# Exploring a minibinder against a SAM-dependent methyltransferase

The target, a SAM-dependent methyltransferase or one domain of it: MRRDRVNARLRAVAAAIPEDAGSVADVGAGDGQLARHLSASGRRVVASERLPGPFQRLRESSPSLDCRLGDGLSVLRPAEVECVVMAGMGGCTIAGVLRASLAASPGLVSALRCLVLQPQQSAGELVEWLRAAGFRYLASAEASDRGRSYTVLVVQPPA

The starting binder, 85 residues long: MKYRITIYLYDEDDEDYPARVVGRKTLENVTLEEAKKIARKMLKKSLENEKDEDKDITGFFAIYPEGEKHFPIWLEFLRRKKKKR

Structure prediction before any mutation:
């Protein structure tokens, strides 16, 4: 039962989520490491994956979580969760998901309290896109671990 | 500038266990770089004081600017290897 390991990168992402946020969606949850950690802290957690193979692995590793199959934010209803997390993706992928969600369901995005984003690369391109799209920054944190650096962005959706 | 520091420890091999807060400090009239140096020293001391010498322990500190409740601006991790006998 060692599948619940949460590394330093994911702990940094978790630390950027408001402590009083009672509901969170982990979009692109992988094998559910972060989602299980957030659930263990008492939050209601939705975990999603977009492809059937990764989704089945998510369900198998996380039988007690609300696991959903779908693209990006399409798995959510407006105001269903306070915060969305996207971690461990490329910055251009994150921007693409948000752009598609704004086009398809702008009310879904606008209802979020905040989004916590951890781009693995292309952070500058993500930052530029977020600004151009009207997102407002609440925080930009750097986390340092064993010579590696991670950027964690906390943003509010456009009004 | 005023910064809040929170120091956390956790056992990497017991990942279901929440990180434990082992220290807090508020600093006034410091730069962020000065706050980082103080936080590193506090974290190193907390790791050295941890009595379970047979485990690898990880710690981190989070720095919050004045008035900020939820969002750190800097986090930094440090590990203590188990001691040799």
């Amino acid at each position: 039962m060692r599948r619940d390991r949460v590394n330093a990168r994911l702990r940094a992402v978790a630390a950027a989520i408001p402590e009083d946020a009672g509901s969170v969606a982990d979009v692109g949850a992988g094998d559910g490491q972060l989602a299980r950690h957030l659930s263990a802290s008492g939050r209601r957690v939705v975990a999603s994956e977009r492809l059937p193979g990764p989704f089945q692995r998510l369900r198998e590793s996380s039988p007690s979580l609300d696991c959903r199959l779908g693209d990006g934010l399409s798995v959510l209803r407006p105001a269903e969760v306070e915060c969305v997390v996207m971690a461990g993706m490329g910055g251009c992928t994150i921007a693409g998901v948000l752009r598609a969600s704004l086009a398809a369901s702008p009310g879904l995005v606008s209802a979020l309290r905040c989004l916590v984003l951890q781009p693995q690369q292309s952070a500058g391109e993500l930052v530029e896109w977020l600004r151009a799209a009207g997102f407002r920054y609440l925080a930009s944190a750097e986390a340092s671990d064993r010579g590696r650096s991670y950027t964690v962005l906390v943003v509010q959706p456009p009004a | 500038m005023k910064y809040r520091i929170t120091i956390y420890l956790y056992d990497e091999d017991d990942e279901d266990y929440p990180a434990r807060v082992v220290g807090r400090k508020t600093l006034e009239n410091v730069t962020l770089e000065e706050a980082k140096k103080i936080a590193r020293k506090m974290l190193k001391k907390s790791l050295e004081n941890e009595k379970d010498e047979d485990k690898d322990i990880t710690g981190f500190f989070a720095i919050y600017p004045e008035g900020e409740k939820h969002f750190p601006i800097w986090l930094e991790f440090l590990r203590r290897k188990k001691k040799k006998r």

The target site combines helical residues, including A8, R11, A12 and R36, with a strand running through L138 to D145 and loop residues such as R5, P18 and R146. The binder's fourth strand pairs with that target strand.

All structures and binding changes here are computed, not measured. Each round mutates the binder's running best, initially the starting design, and only improvements carry forward.

## Round 1: E12D/F77Y

Is E12D/F77Y an upgrade?

Prediction: No, a large downgrade.

Loop residue E12 forms a salt bridge with target R5, while F77, on the fourth strand, packs against target A8, R11 and D145. The variant has no reliable pose. The shorter acid or the added hydroxyl could be responsible.

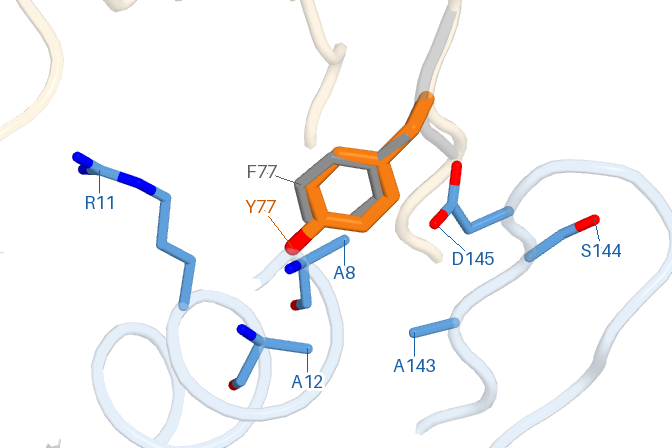
F77Y overlaid on the earlier pose near target A8, R11 and D145, with the old side chain gray, the new orange and target residues blue. Here and below, any dashes link polar atoms that lie close in one sampled model; the text counts only contacts that most of the models share.

## Round 2: D16L/F71Y

Are these two loop mutations worth making?

Prediction: Probably, yes. Binding should increase.

D16 has no stable contact, whereas leucine packs against target R36, plausibly suiting arginine's hydrocarbon stem. Y71 keeps phenylalanine's contacts with target P18, L138, A139 and V154. Binder E12 and E15 also gain backbone hydrogen bonds to target N7 and H37, respectively. Neither mutation earns sole credit, and both carry forward.

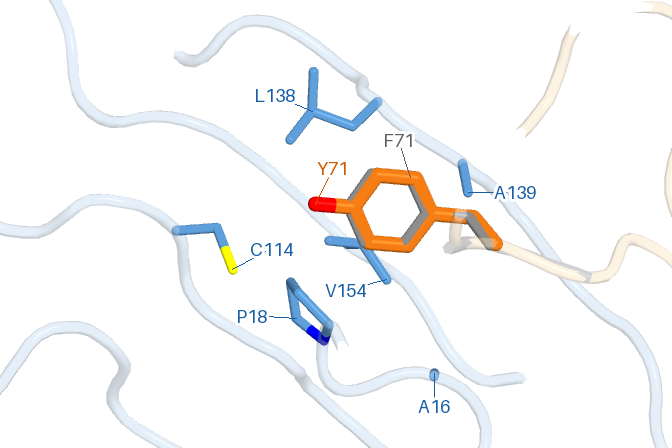
F71Y beside target P18, L138, A139 and V154.

## Round 3: Y10R/L75Y/F77L/R79K

Would this set raise or lower binding relative to the running best?

Prediction: Lower it sharply, most likely.

Y10, on the first strand, rests against target R11. Along the fourth strand, L75 and F77 pack against target alanines, and R79 forms a salt bridge with target D145. With all four replaced, no convincing pose emerges, and we cannot apportion blame.

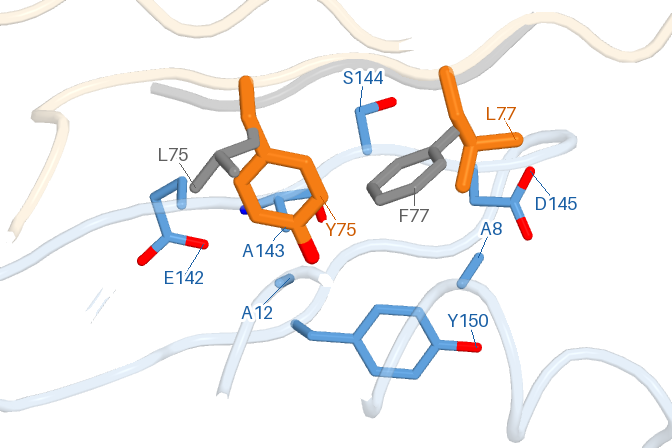
L75Y/F77L overlaid on the earlier pose near target A8, A12 and A143.

## Round 4: W74Y

How does W74Y affect the bound state?

Prediction: The bound state is stabilised.

On the fourth strand, tryptophan lies against target E142 and S144; tyrosine touches only E142. A smaller ring may suit this polar surface, though the contacts alone do not explain the gain. Y74 joins the running best.

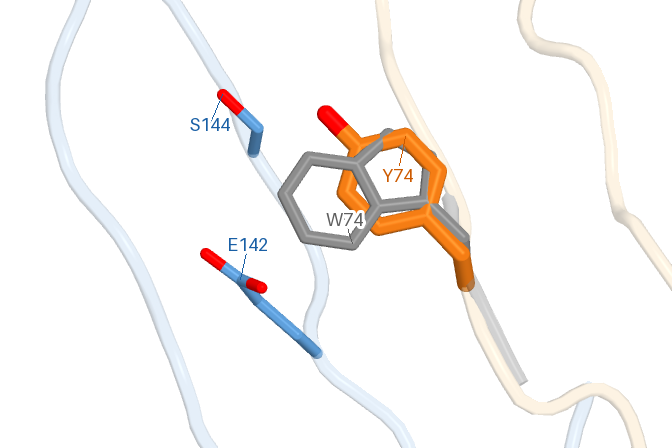
W74Y beside target E142 and S144.

## Round 5: E15D/Y17E/T58V/L75I

Is this variant worth synthesizing for tighter binding?

Prediction: Yes, likely worth it.

In the loop, D15 keeps its predecessor's backbone hydrogen bond to target H37. It adds packing against target R5 and V6, a salt bridge with R5 and a hydrogen bond to V6's backbone. Position 17 retains its backbone bond to target R11, and position 58, on the third strand, still has no lasting contact.

I75 preserves the strand pairing and packs against target A12 as well as A143, while binder E76 loses contact with target S144. The new loop contacts and the isoleucine packing are both plausible contributors. All four mutations carry forward.

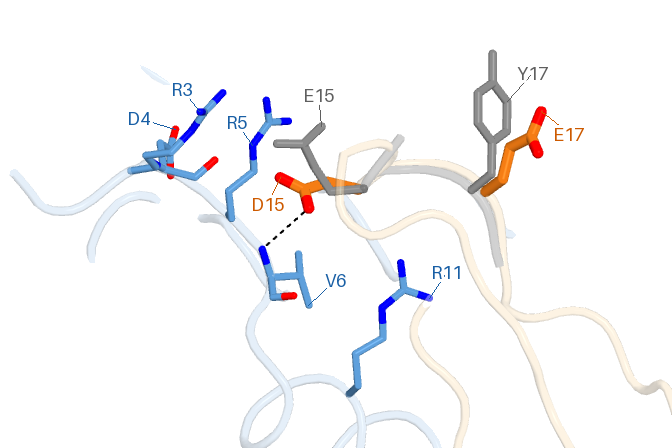
E15D/Y17E with target R5, V6 and R11.

## Round 6: E66D/R79D

Does E66D/R79D improve binding, or is it a liability?

Prediction: It is a serious liability.

Loop position 66 has no steady contact either way. R79 bridges to target D145 and packs against target R146 despite their like charges; aspartate merely grazes R146. Losing the salt bridge is the likelier cause.

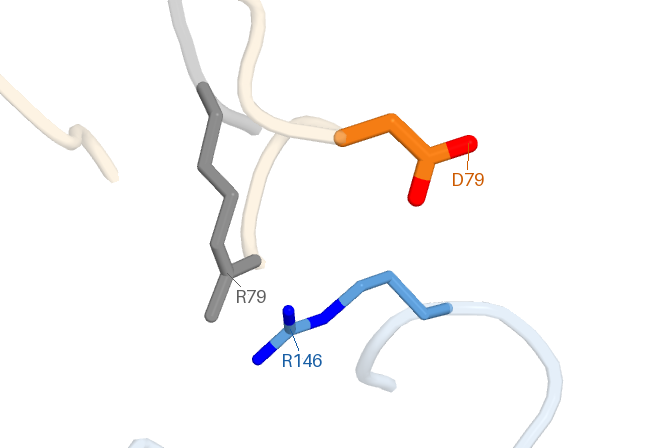
R79D near target R146, with the old binder overlaid on the new pose.

## Round 7: Y10P

Would Y10P count as an upgrade?

Prediction: No, a steep downgrade.

Proline loses tyrosine's packing against target R11 and may distort the first strand. Binder D15 gives up its hydrogen bonds to target V6 and H37, and L16 leaves target R36. New contacts, D15 with target R11 and V58 with target V6, apparently cannot compensate.

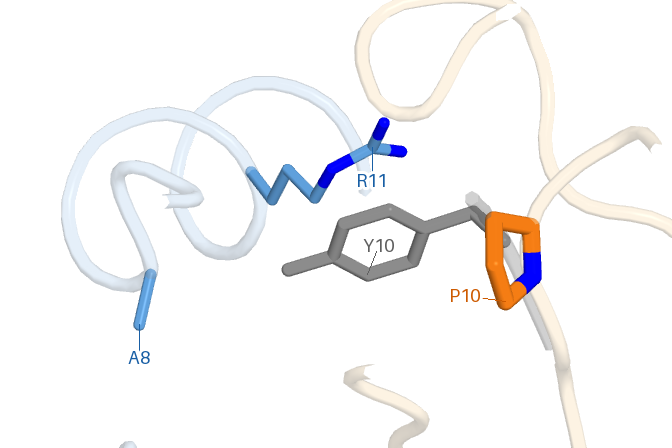
Y10P beside target A8 and R11.

## Round 8: E68M/R79K

Suppose we try E68M/R79K: is it worth it?

Prediction: Probably not; binding should fall.

Loop position 68 goes from no stable contact to brushing target L138. K79 remains positive but holds neither target D145 nor R146. Arginine's reach and broad guanidinium group may matter, though lysine is not tested alone.

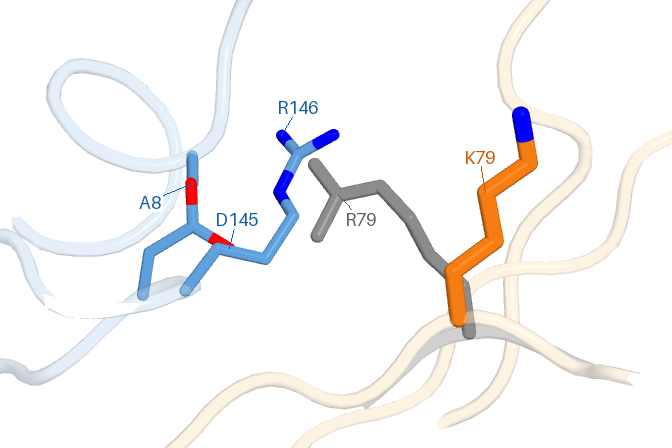
R79K near target D145 and R146.

## Round 9: F60Y

Should we expect F60Y to raise or lower binding?

Prediction: Neither; binding likely stays about the same.

Both rings on the third strand only skim target A15, so the hydroxyl seems to have little to offer. The running best keeps F60.

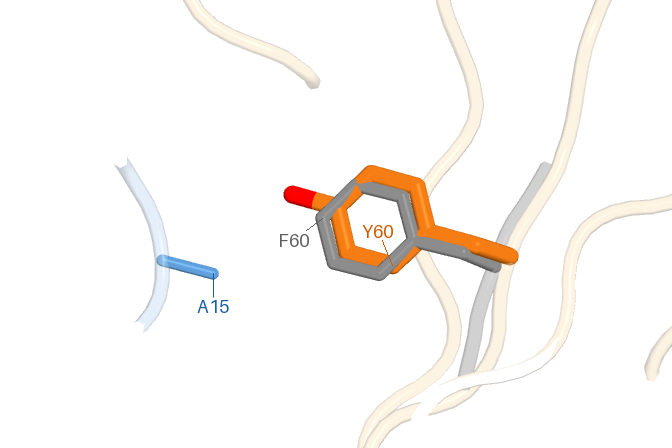
F60Y near target A15.

## Round 10: E17K

What does E17K do to the bound state?

Prediction: It leaves it essentially unaltered.

This loop position bonds to target R11 through its backbone, which probably explains why reversing the charge matters so little. E17 stays.

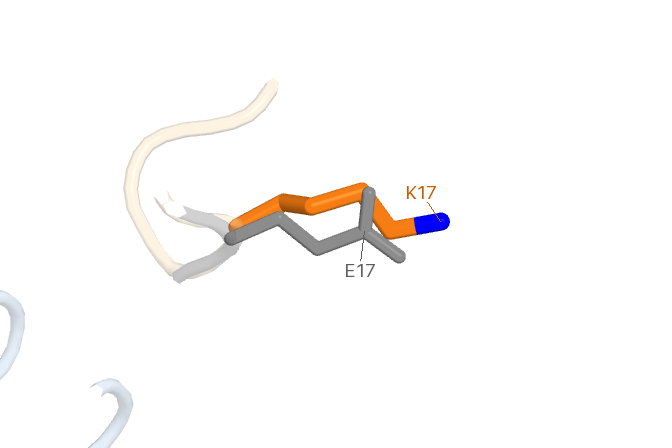
E17K, with no target residue close enough to draw.

## Round 11: R79F

If tighter binding is the goal, is R79F worth synthesizing?

Prediction: No, it probably binds far worse.

Phenylalanine still packs against target D145 and R146, but cannot form arginine's salt bridge. This single mutation suggests that packing alone is insufficient here.

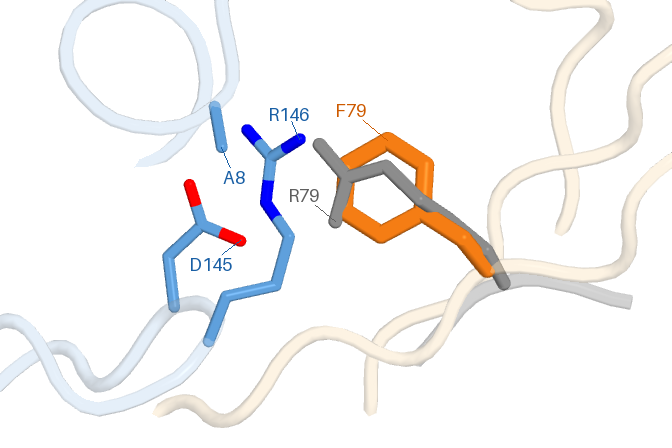
R79F beside target D145 and R146.

## Round 12: Y10R

Is Y10R a help to binding or a liability?

Prediction: A major liability.

Tyrosine's contact with target R11 gives way to a variant with no dependable pose. Like charges may repel, but since proline also fares poorly, losing the ring may be the shared cost.

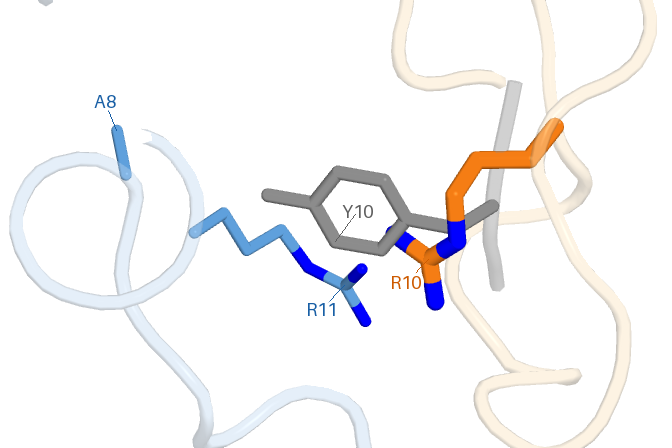
Y10R near target A8 and R11.

## Round 13: Y71A

Does Y71A amount to an upgrade?

Prediction: No, more of a sidegrade.

Alanine keeps target V154 but loses target P18, L138 and A139. Meanwhile, binder P18 settles against target S41 and binder P72 against target A16, perhaps compensating. A well-packed ring need not be essential, although Y71 is retained.

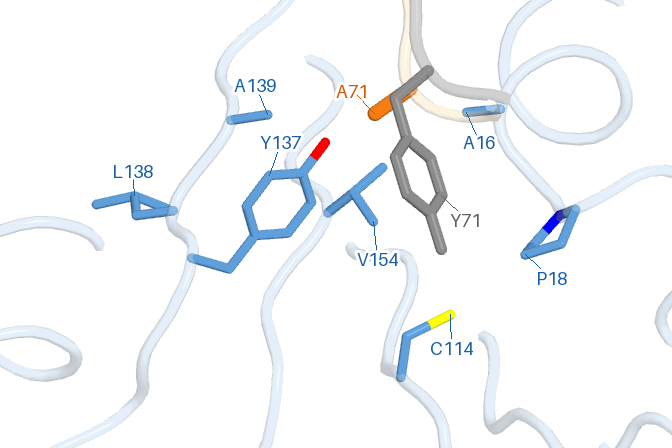
Y71A near target P18, L138, A139 and V154.

## Round 14: D15S/E17F/A19G/F77L

Are these four mutations worth making?

Prediction: Probably not; expect a large drop in binding.

No credible pose is found. Serine cannot reproduce D15's salt bridge with target R5, and leucine lacks the ring F77 lays against target A8, R11 and A12. Either loss could matter, as could the changes at loop positions 17 and 19, which previously bond to and graze target R11, respectively.

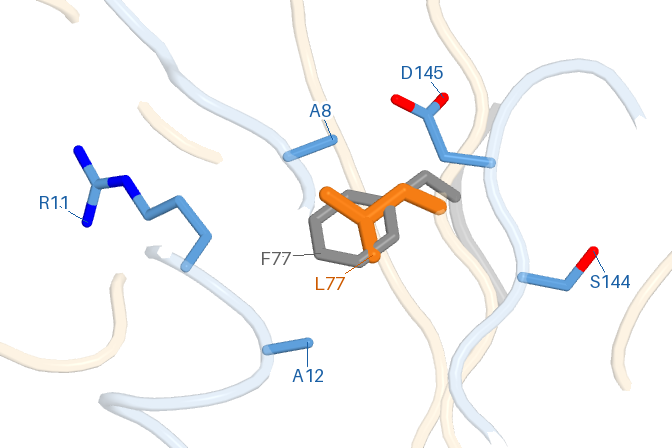
F77L near target A8, R11 and A12.

## Round 15: F77K/R79K

Which way would F77K/R79K move binding?

Prediction: Far down, most likely.

The pose becomes uncertain. One lysine replaces a ring packed against target A8, R11 and A12, and the other replaces the arginine paired with target D145. The loss exceeds that in round 8, which also includes R79K, hinting that F77K adds harm.

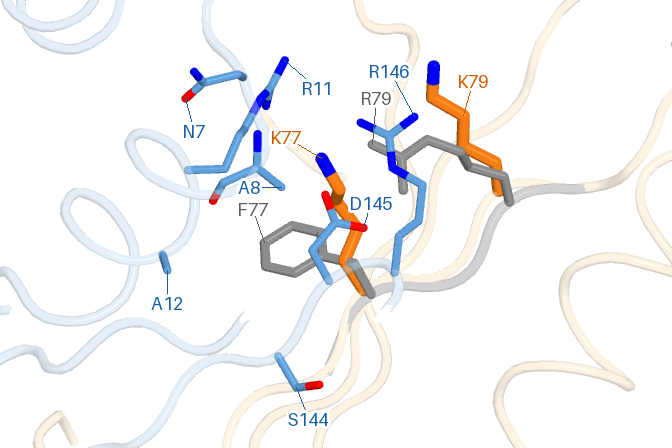
F77K/R79K overlaid on the earlier pose near target R11, D145 and R146.

## Round 16: I75P

How would you characterise the effect of I75P on the bound state?

Prediction: The bound state is strongly destabilised.

I75 packs against target A12 and A143 and makes backbone hydrogen bonds with target E142 and S144. Proline lacks the backbone NH that this pairing needs, which probably explains why no reliable pose remains.

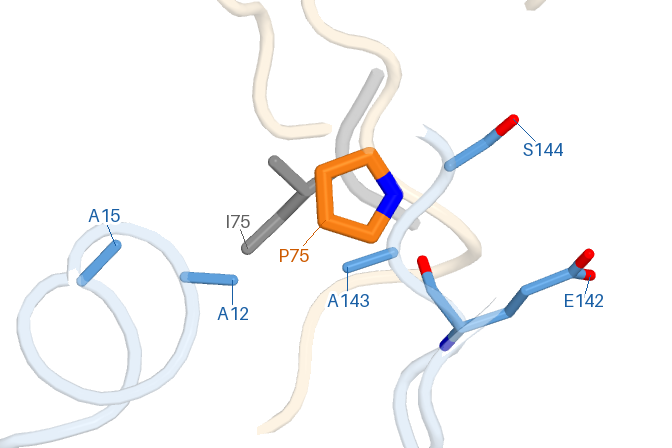
I75P overlaid on the earlier pose near target A12, E142, A143 and S144.

## Round 17: Y71W/I75K

Is Y71W/I75K worth synthesizing for a tighter binder?

Prediction: No, it probably binds much worse.

The variant yields no trustworthy pose. Tryptophan may crowd tyrosine's place beside target L138 and V154, or lysine may bury a charge where isoleucine meets target A12 and A143.

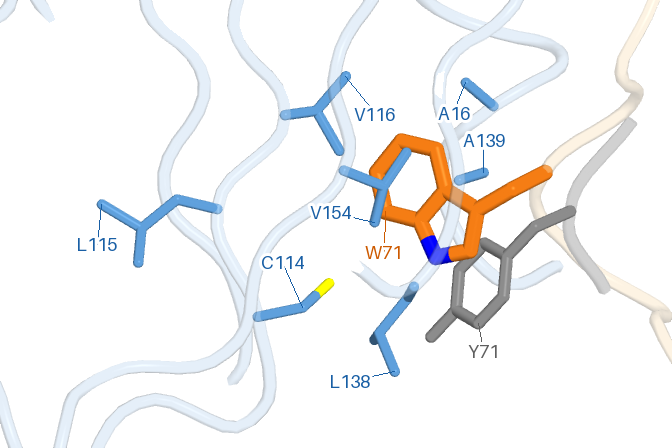
Y71W overlaid on the earlier pose near target L138, A139 and V154.

## Round 18: D15E/Y74E

Does D15E/Y74E improve binding or hinder it?

Prediction: It hinders binding.

E15 keeps the backbone bond to target H37 but trades target R5 and V6 for a hydrogen bond with target Q33 and a salt bridge with target R36. E74 scarcely reaches target E142, where tyrosine packs, and shares its charge. Either change could explain the loss.

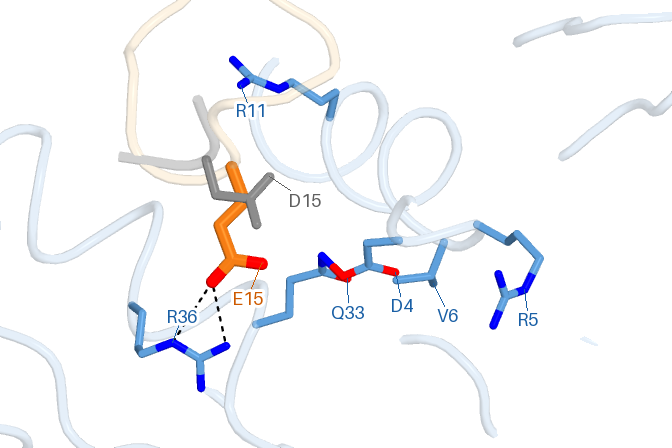
D15E near target R5, V6, Q33 and R36.

## What the target asks of a binder

The best design comes from round 5, carries E15D/D16L/Y17E/T58V/F71Y/W74Y/L75I, and is predicted to bind far better than the start, with a confidently modelled interface.

Its sequence: MKYRITIYLYDEDDDLEPARVVGRKTLENVTLEEAKKIARKMLKKSLENEKDEDKDIVGFFAIYPEGEKHYPIYIEFLRRKKKKR

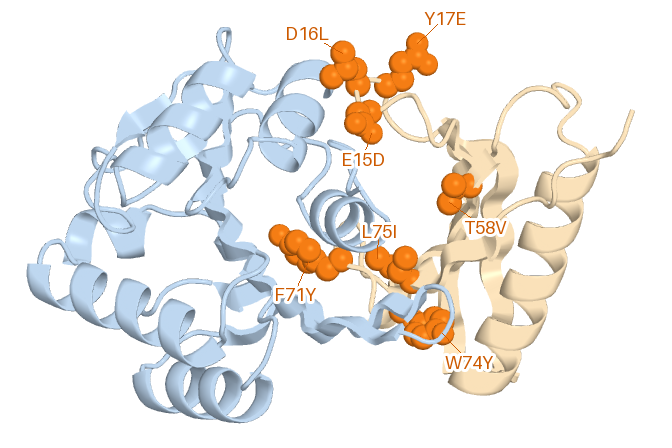
The final complex, with target pale blue, binder pale orange and side chains differing from the start as orange spheres.

The predictions favor a fourth strand whose backbone pairs with target E142 and S144 through binder positions 73, 75 and 77. Along it, they prefer tyrosine over tryptophan at 74, isoleucine or leucine at 75 against the target's alanines, and arginine at 79 for target D145. They also favor tyrosine at 10 against target R11.

Phenylalanine at 77, aspartate at 15 for target R5 and leucine at 16 against target R36 look suitable, although none is varied alone. Positions 17, 60 and 71 appear more forgiving.

The predictions argue against proline at 10 or 75, arginine at 10 and losing the salt bridge at 79. More tentatively, they discourage charged side chains at 74, 75 and 77.